# An antibody Fv at the surface of a GFA family protein

The starting design is an antibody Fv whose heavy chain (HC) and light chain (LC) both rest against the target, a GFA family protein from Pseudomonadota. All structures and outcomes here are computed predictions, untested by experiment.

Target sequence: MPSHQPLACACGQVRLTATGQPIATVECCCDSCRKAGAMLQSLPRAPEVLGPHGQTLFVMHRKDRVSIDAGHSMLRALRLSSRGGSRRVLAGCCNTPLFLEFSGGHWLSLYGLL

Starting design: VH: QVQLQESGPGLVKPSETLSLTCTVSGFLVSSHNWHWVRQAPGKGLEWLGVIFKAELTSYNTPFTSRLTISVDTSKNQFSLKLSSVTAADTAVYYCARQHKDAFDHWGQGTLVTVSS VL: EIVLTQSPDFQSVTPKEKVTITCRASQSYDNYLHWYQQKPDQSPKLLIKHATTLVSGIPSRFSGSGSGTDFTLTINSLEAEDAATYYCQQGASVLLTFGQGTKLEIK

The predicted pose of the binder on its target:
Amino acid sequence: MPSHQPLACACGQVRLTATGQPIATVECCCDSCRKAGAMLQSLPRAPEVLGPHGQTLFVMHRKDRVSIDAGHSMLRALRLSSRGGSRRVLAGCCNTPLFLEFSGGHWLSLYGLL
Amino acid sequence: QVQLQESGPGLVKPSETLSLTCTVSGFLVSSHNWHWVRQAPGKGLEWLGVIFKAELTSYNTPFTSRLTISVDTSKNQFSLKLSSVTAADTAVYYCARQHKDAFDHWGQGTLVTVSS
Amino acid sequence: EIVLTQSPDFQSVTPKEKVTITCRASQSYDNYLHWYQQKPDQSPKLLIKHATTLVSGIPSRFSGSGSGTDFTLTINSLEAEDAATYYCQQGASVLLTFGQGTKLEIK
């Protein structure tokens, strides 16, 4: 049965809820995810993003099953220099990565570190 | 030694796109994060946005819909485009290098005036 | 909301005097707070990084202190060339913020 999984950034200011089962859990080793992960984990106070082999763990959920419950004003988007149909969203308060979103897709790829 | 030089038109008409380029010397543009900061006459510093070395960008909230920052690694440059400008966009525009989390190198700045 | 508030906005100062400028943050930034000097018609110049670390080449009369939410830039014996506007900047958030600036003039 559908469950509500509460998720939060490291400092607790941004809170999310994922409802129901994930669509998939994936480990991505593509060049974009390796570079983005290295950059994200280099931010002040940021958690580790990359695994020992350069993989990024994502837990994929339907967009309509993920809600931002608090801290919407702290969300910050990172985009591939205006060419990408994707954005990575993090909590600006503590630099916790939250999800990767593709435009036109019906899912969010939540960072597994959450 | 690291040097940054802004270039572009000093006069832009309202509603048009402001376009600037920062030429980087002494470092590869792919090796650091690069920022645009502006300063309206008599006012304080206003951060506009960043392009990270992974070519990800982040923009200050008021500029999200109008600002594009891009990089050209073959020319060792990064650029700013600000669309739909008004007189409020008149400012000195600086490019800056981020080292760790501070701006250790700045361009000399270029005044852009938005006027008919 | 991320806000850096500097005090004072303006100060007229006498050479050789000690000057203190403060920067207050709306949330803790640990030591990810930096200070810049901007002389008239010039680009900003990094003075102090990470709250307390003096950048190479900056005169030792400049010092920084504080952590978390309250930070101070001190000029221990003001020189005429120190007439400038000073900015704090937080580098902790990916959305960077400057304080509004503190202008120092020489009497």

Numbering runs sequentially along each chain, without an antibody scheme. Residues not marked HC or LC belong to the target.

CDR-H2 lies along the target strand from R76 to L80, with HC T57 pairing backbones with R79, and HC E55 with S81 just beyond. HC F52 covers M39 and L43, HC A54 touches K35, and HC L56 sits between the strand and the helix carrying A36 and M39. In CDR-L1, LC S28 and LC Y32 meet the loop at P44 and R45, while CDR-L3 reaches R76, L90, G92 and N95.

Each trial is compared with the working design, the best so far, and only improvements are carried forward.

## The light-chain loops and HC position 52

Trial 1. What does LC V94T do?

Prediction: Binding is reduced. Valine rests against R76 and L90 and hydrogen-bonds through its backbone to N95, whereas threonine touches L78 instead. A hydrogen bond to G92 also passes from LC S93 to LC Y29. The two side chains are similar in size, so the site probably prefers a methyl group to a hydroxyl.

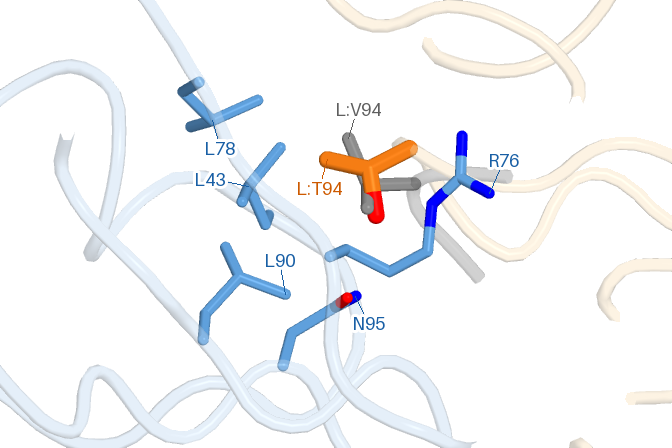
LC V94T near R76, L78, L90 and N95, with the old side chain gray, the new one orange and target residues blue. The close-ups each come from a single predicted structure, whose polar contacts are dashed; some don't hold up in repeat predictions, and the text doesn't count them.

Trial 2. How does LC Y32H fare?

Prediction: Binding is essentially unchanged. Histidine keeps tyrosine's contact with P44 but not with R45, and elsewhere HC T61 gains a hydrogen bond to R76. A smaller ring seems sufficient against the proline.

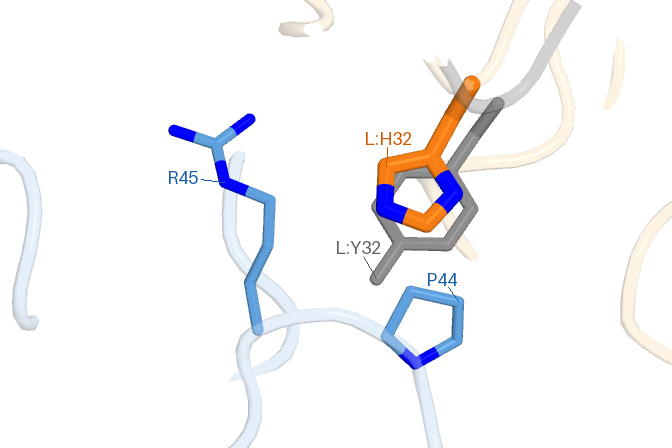
LC Y32H beside target P44 and R45.

Trial 3. What follows from HC F52L with LC L95D?

Prediction: The modelled interface deteriorates. Leucine only grazes M39 and L43, which phenylalanine covers. LC D95 stays against R76 and adds a salt bridge to it, and HC E55 forms another with K35, while contacts from HC A54 to K35 and HC T57 to S81 lapse. The new charge pairs may not repay the lost nonpolar packing, though neither mutation is tested alone.

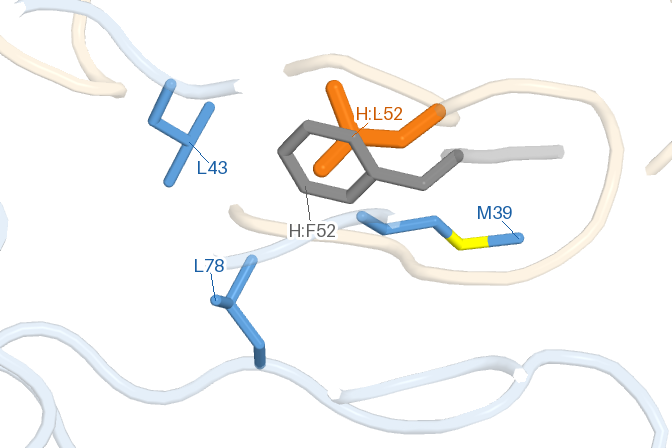
HC F52L with target M39, L43 and L78.

## The target helix and the P44 loop

Trial 4. What happens with HC E55L?

Prediction: The modelled interaction gets stronger, and the mutation joins the working design. Glutamate offers only a backbone hydrogen bond to S81. Leucine keeps it, adds another to S81, and lies against L80 and K35, taking over the lysine from HC A54. Although K35 is charged, its long hydrocarbon stem may form a greasy surface with L80 that suits leucine.

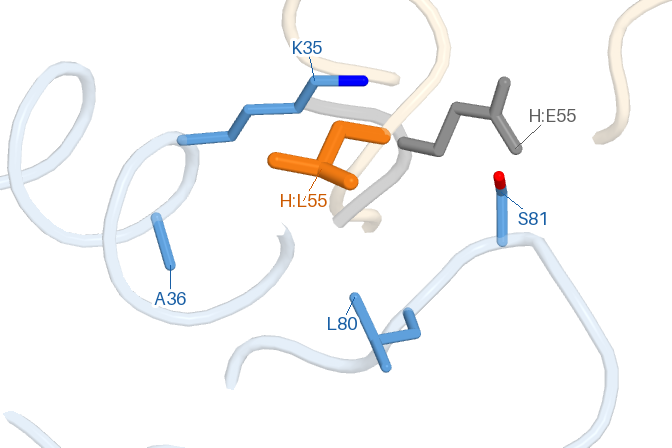
HC E55L among target K35, A36, L80 and S81.

Trial 5. What is the effect of HC D101H?

Prediction: Binding stays about level. In CDR-H3, histidine settles against P44, which aspartate hardly reaches, but LC Y32 loses contact with R45. The gain and loss may cancel.

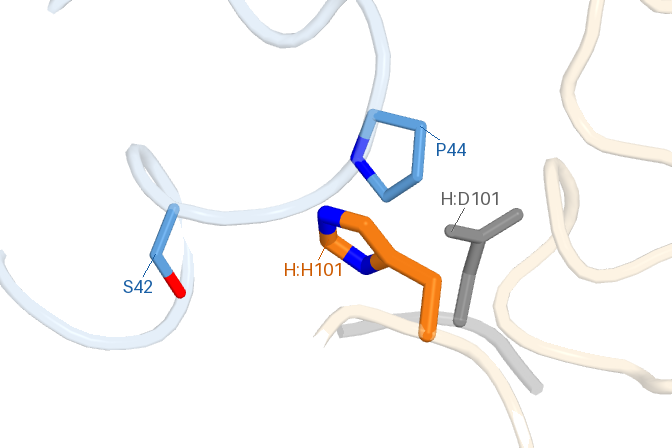
HC D101H near target S42 and P44.

Trial 6. How do HC L55E and LC Y29V fare together?

Prediction: The modelled interaction is about as strong as before. Glutamate gives up leucine's contacts with K35 and L80, and HC A54 returns to K35. HC F52 loses L78, and HC S58 loses its hydrogen bond to A77. Either residue at LC position 29 only brushes R45, so the contacts do not explain why undoing HC E55L costs so little.

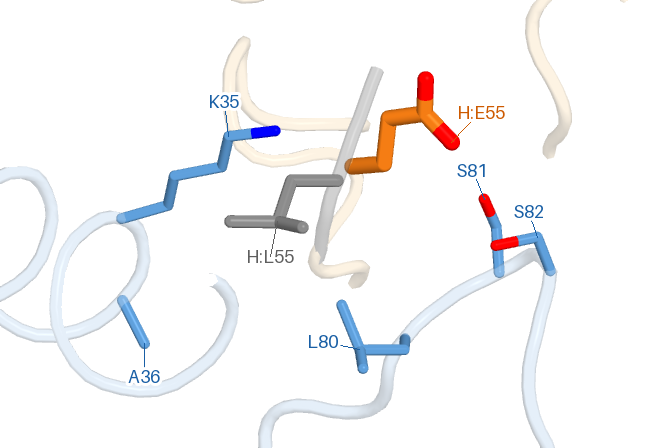
HC L55E beside target K35, L80 and S81.

## CDR-H2 and the light-chain rim

Trial 7. What comes of HC F52L with HC S58I?

Prediction: The effect is strongly negative, and the Fv can no longer be placed reliably. In the working design, HC F52 covers M39, L43 and L78, and HC S58 hydrogen-bonds to the A77 backbone. Removing both the ring and the hydroxyl may unsettle CDR-H2, but their shares cannot be separated.

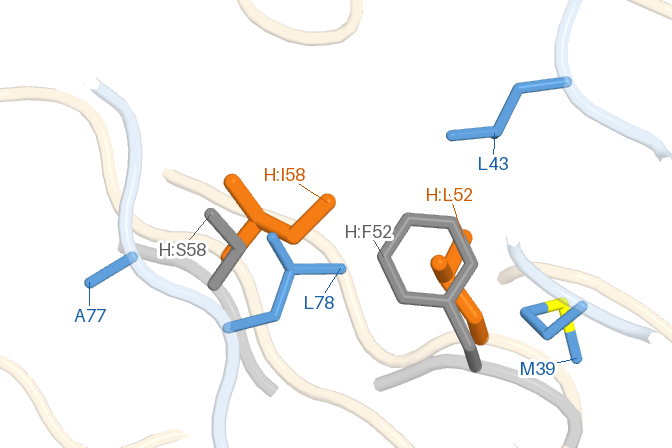
HC F52L and HC S58I with target M39, L43, A77 and L78.

Trial 8. What do LC Y29R and LC S93K do?

Prediction: Binding is greatly reduced. Beforehand, LC Y29 lies at the edge of R45 and LC S93 hydrogen-bonds to the G92 backbone; afterwards, no dependable arrangement emerges. Both mutations bring positive charge toward a surface carrying R45 and R76, so repulsion is a plausible cause.

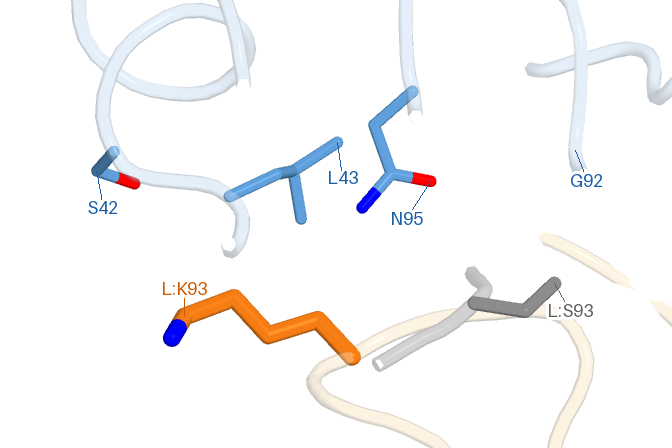
LC S93K, overlaid on the earlier design's pose, near target L43, G92 and N95.

Trial 9. What about HC F52V with LC S93N?

Prediction: The modelled interface deteriorates sharply, leaving the Fv's position uncertain. Valine is probably too short to span M39, L43 and L78 as phenylalanine does, and asparagine may not reproduce serine's hydrogen bond to G92. Either or both could be responsible.

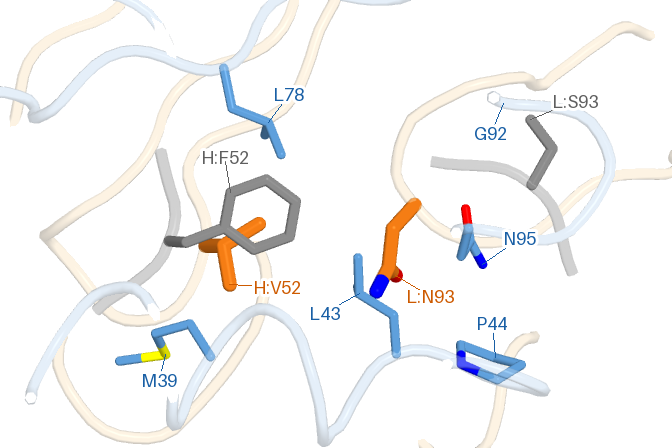
HC F52V and LC S93N with target M39, L43, L78 and G92.

Trial 10. What happens with HC T57Y and HC S58L?

Prediction: The modelled interaction gets weaker. Tyrosine keeps the backbone pairing with R79 and spreads over L80, S81 and S82, but lacks threonine's side-chain hydrogen bond to R79. Leucine trades serine's bond to A77 for contact with R76 and L78. HC L55 also loses its hydrogen bonds to S81, while others appear from HC Y59 to S82 and LC Q27 to Q13. The added bulk may disturb the loop's fit along the strand.

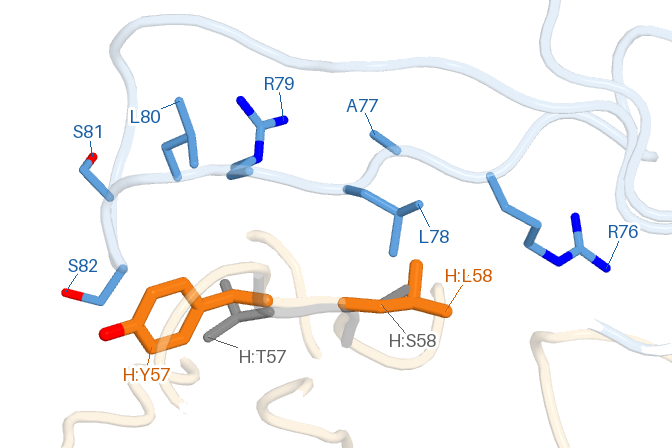
HC T57Y and HC S58L along target R76 to S82.

Trial 11. How does HC T57S with LC G91M turn out?

Prediction: Binding is much reduced. Serine retains the backbone pairing with R79 but loses threonine's side-chain bond there and its contact with S81. Methionine finds no stable partner, where glycine skims P44. CDR-L3 hydrogen bonds to G92 and N95 disappear as the light chain picks up S73, M74 and C93. A looser hold on the strand, a displaced CDR-L3, or both could account for this.

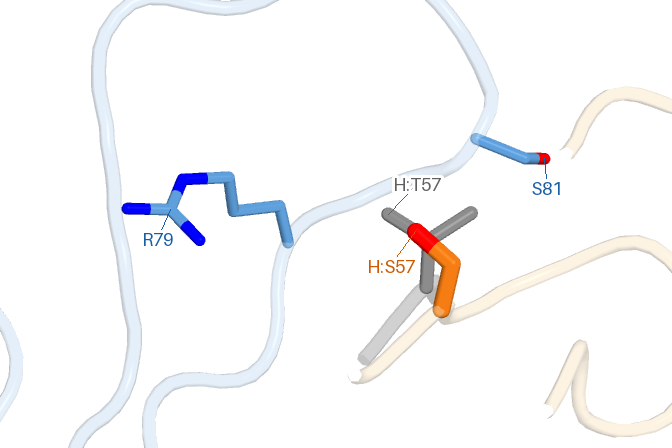
HC T57S beside target R79 and S81.

Trial 12. What results from HC L55E with LC G91S?

Prediction: The effect is roughly neutral. Glutamate keeps the backbone bonds to S81 but loses K35 and L80, with the same neighbouring shifts as in trial 6. Serine, like glycine, scarcely meets P44. A small side chain seems tolerated there, but no new contact of its own explains the even result.

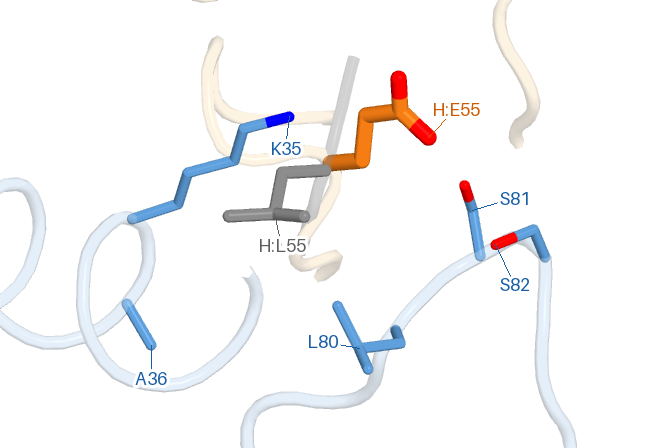
HC L55E near target K35, A36, L80 and S81.

## Around the target arginines R45 and R76

Trial 13. What does LC S28Q change?

Prediction: The effect is negative. Both serine and glutamine hydrogen-bond to R45 through their backbone, so the contacts leave this result unexplained.

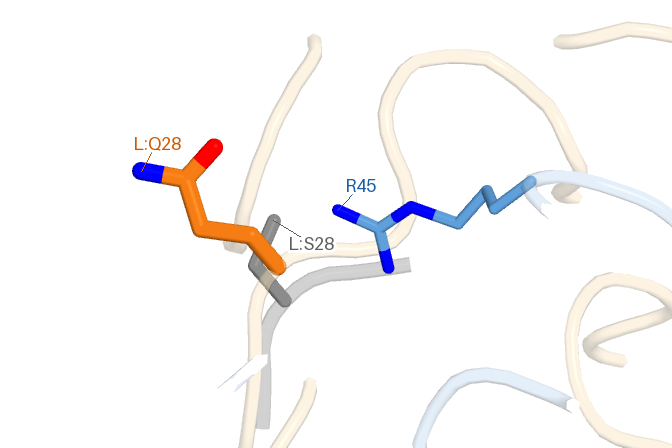
LC S28Q beside target R45.

Trial 14. How do HC S58F and HC D101H fare together?

Prediction: The modelled interface improves, and both mutations enter the working design. Phenylalanine exchanges serine's hydrogen bond for broad contact with R76, A77 and L78, while histidine again meets P44. Nearby, HC L55 gains A36, HC L56 shifts from R79 to R88 and LC V94 gains L43, while LC Y32 loses R45 and LC S93 its bond to G92.

HC D101H alone is neutral, which points to phenylalanine, possibly helped by histidine. A flat ring may suit this stretch of strand. Isoleucine and leucine appear here in poorer designs, but only alongside other mutations.

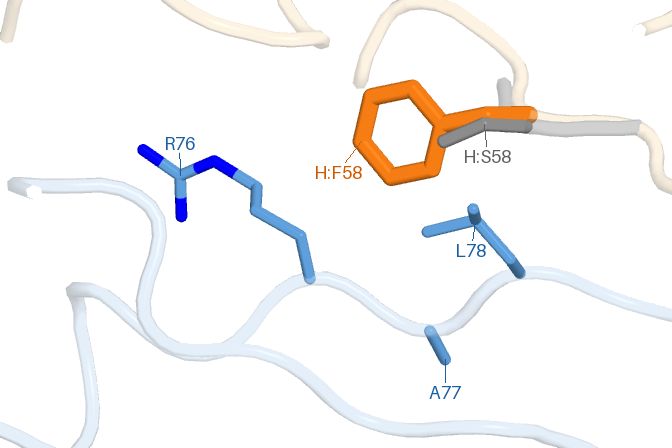
HC S58F against target R76, A77 and L78.

Trial 15. What is the effect of LC S93D?

Prediction: Binding is improved, and the working design takes up the mutation. By now serine sits only loosely near R76, G92 and N95. Aspartate forms a salt bridge with R76 and rests against G92. This charge pairing probably outweighs the loss of contact between LC V94 and L90.

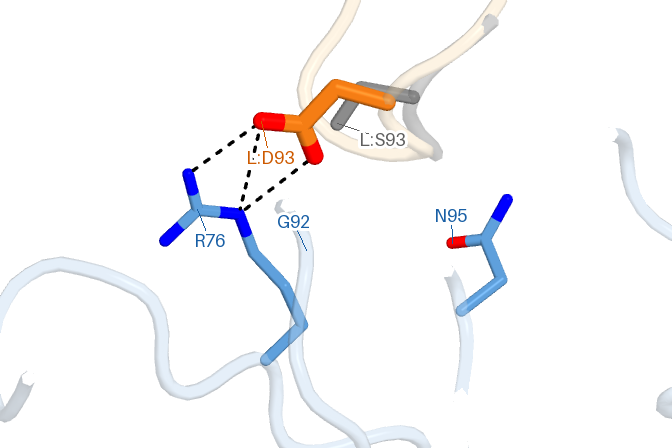
LC S93D with target R76, G92 and N95.

Trial 16. What follows from HC L55E with LC L95A?

Prediction: Binding is about unchanged. Glutamate keeps the backbone bond to S81 but loses K35, A36 and L80. HC A54 and HC L56 take over K35 and A36, respectively, which may soften the loss. Alanine still touches R76, suggesting that LC position 95 does not need leucine's length.

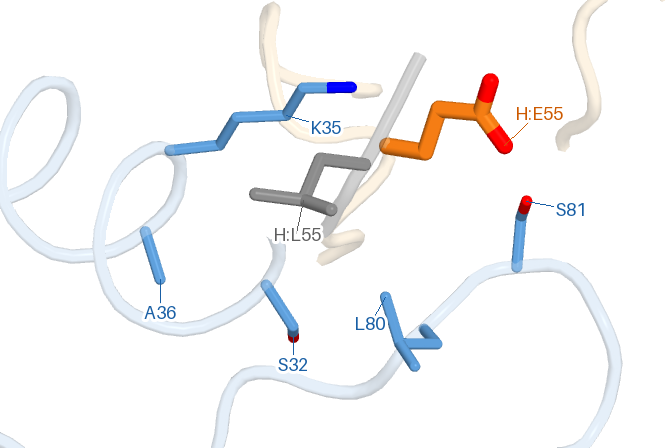
HC L55E among target S32, K35, A36, L80 and S81.

Trial 17. What happens with LC V94H?

Prediction: The modelled interaction gets far weaker, and no trustworthy placement remains. Valine nestles against L43 and R76, where histidine is probably too large and too polar. Together with the threonine result, this suggests a site for a compact nonpolar side chain.

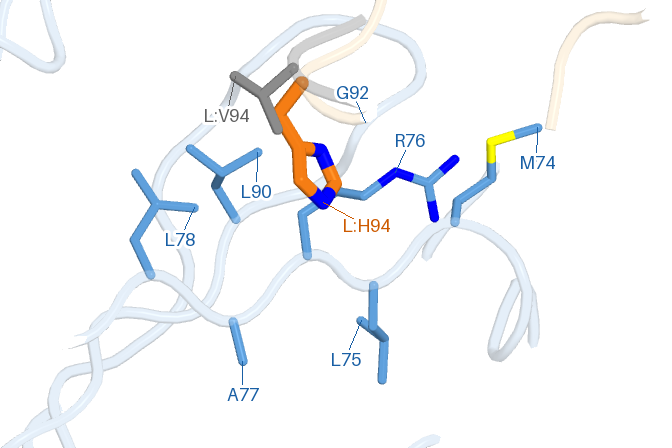
LC V94H, overlaid on the earlier design's pose, near target R76, L78 and L90.

## The whole interface

The best design overall comes from trial 15 and carries HC E55L, HC S58F, HC D101H and LC S93D. Its predicted binding is greatly improved over the start, and its interface is modelled with confidence.

Final design: VH: QVQLQESGPGLVKPSETLSLTCTVSGFLVSSHNWHWVRQAPGKGLEWLGVIFKALLTFYNTPFTSRLTISVDTSKNQFSLKLSSVTAADTAVYYCARQHKHAFDHWGQGTLVTVSS VL: EIVLTQSPDFQSVTPKEKVTITCRASQSYDNYLHWYQQKPDQSPKLLIKHATTLVSGIPSRFSGSGSGTDFTLTINSLEAEDAATYYCQQGADVLLTFGQGTKLEIK

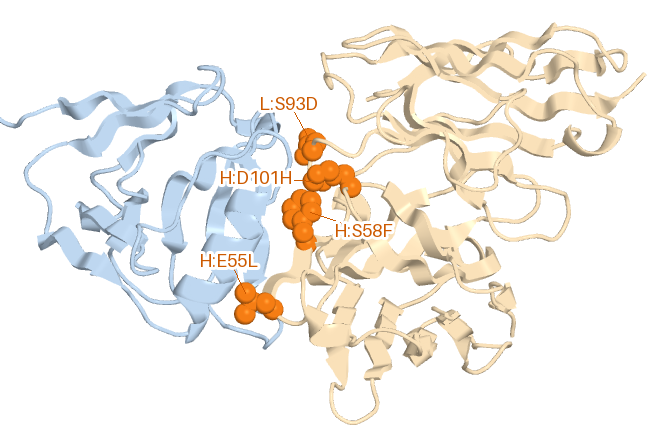
The final complex, with the target pale blue, the binder pale orange and side chains that differ from the start as orange spheres.

What does this target want from a binder?

The predictions favor a CDR-H2 that hydrogen-bonds along R79 and S81 while covering the nonpolar surface between strand and helix. That means threonine at HC 57, leucine at HC 56, and aromatic rings at HC 52 over M39 and L78 and at HC 58 over R76 to L78. The evidence at HC 52, 57 and 58 comes from paired mutations, and at HC 56 from contacts alone. Leucine at HC 55 helps as a single change, although glutamate does about as well in combinations.

On the light chain, they favor a compact nonpolar valine at LC 94 and acidic side chains facing the arginines, with LC D93 bridging to R76 and LC D30 to R45. Serine is preferred to glutamine at LC 28, while LC 32, LC 95 and HC 101 allow some latitude.

They argue against polar replacements at LC 94. With less certainty about the individual causes, they also disfavor shrinking HC F52, replacing HC T57, putting a long side chain at LC 91, and adding positive charge opposite R45 and R76.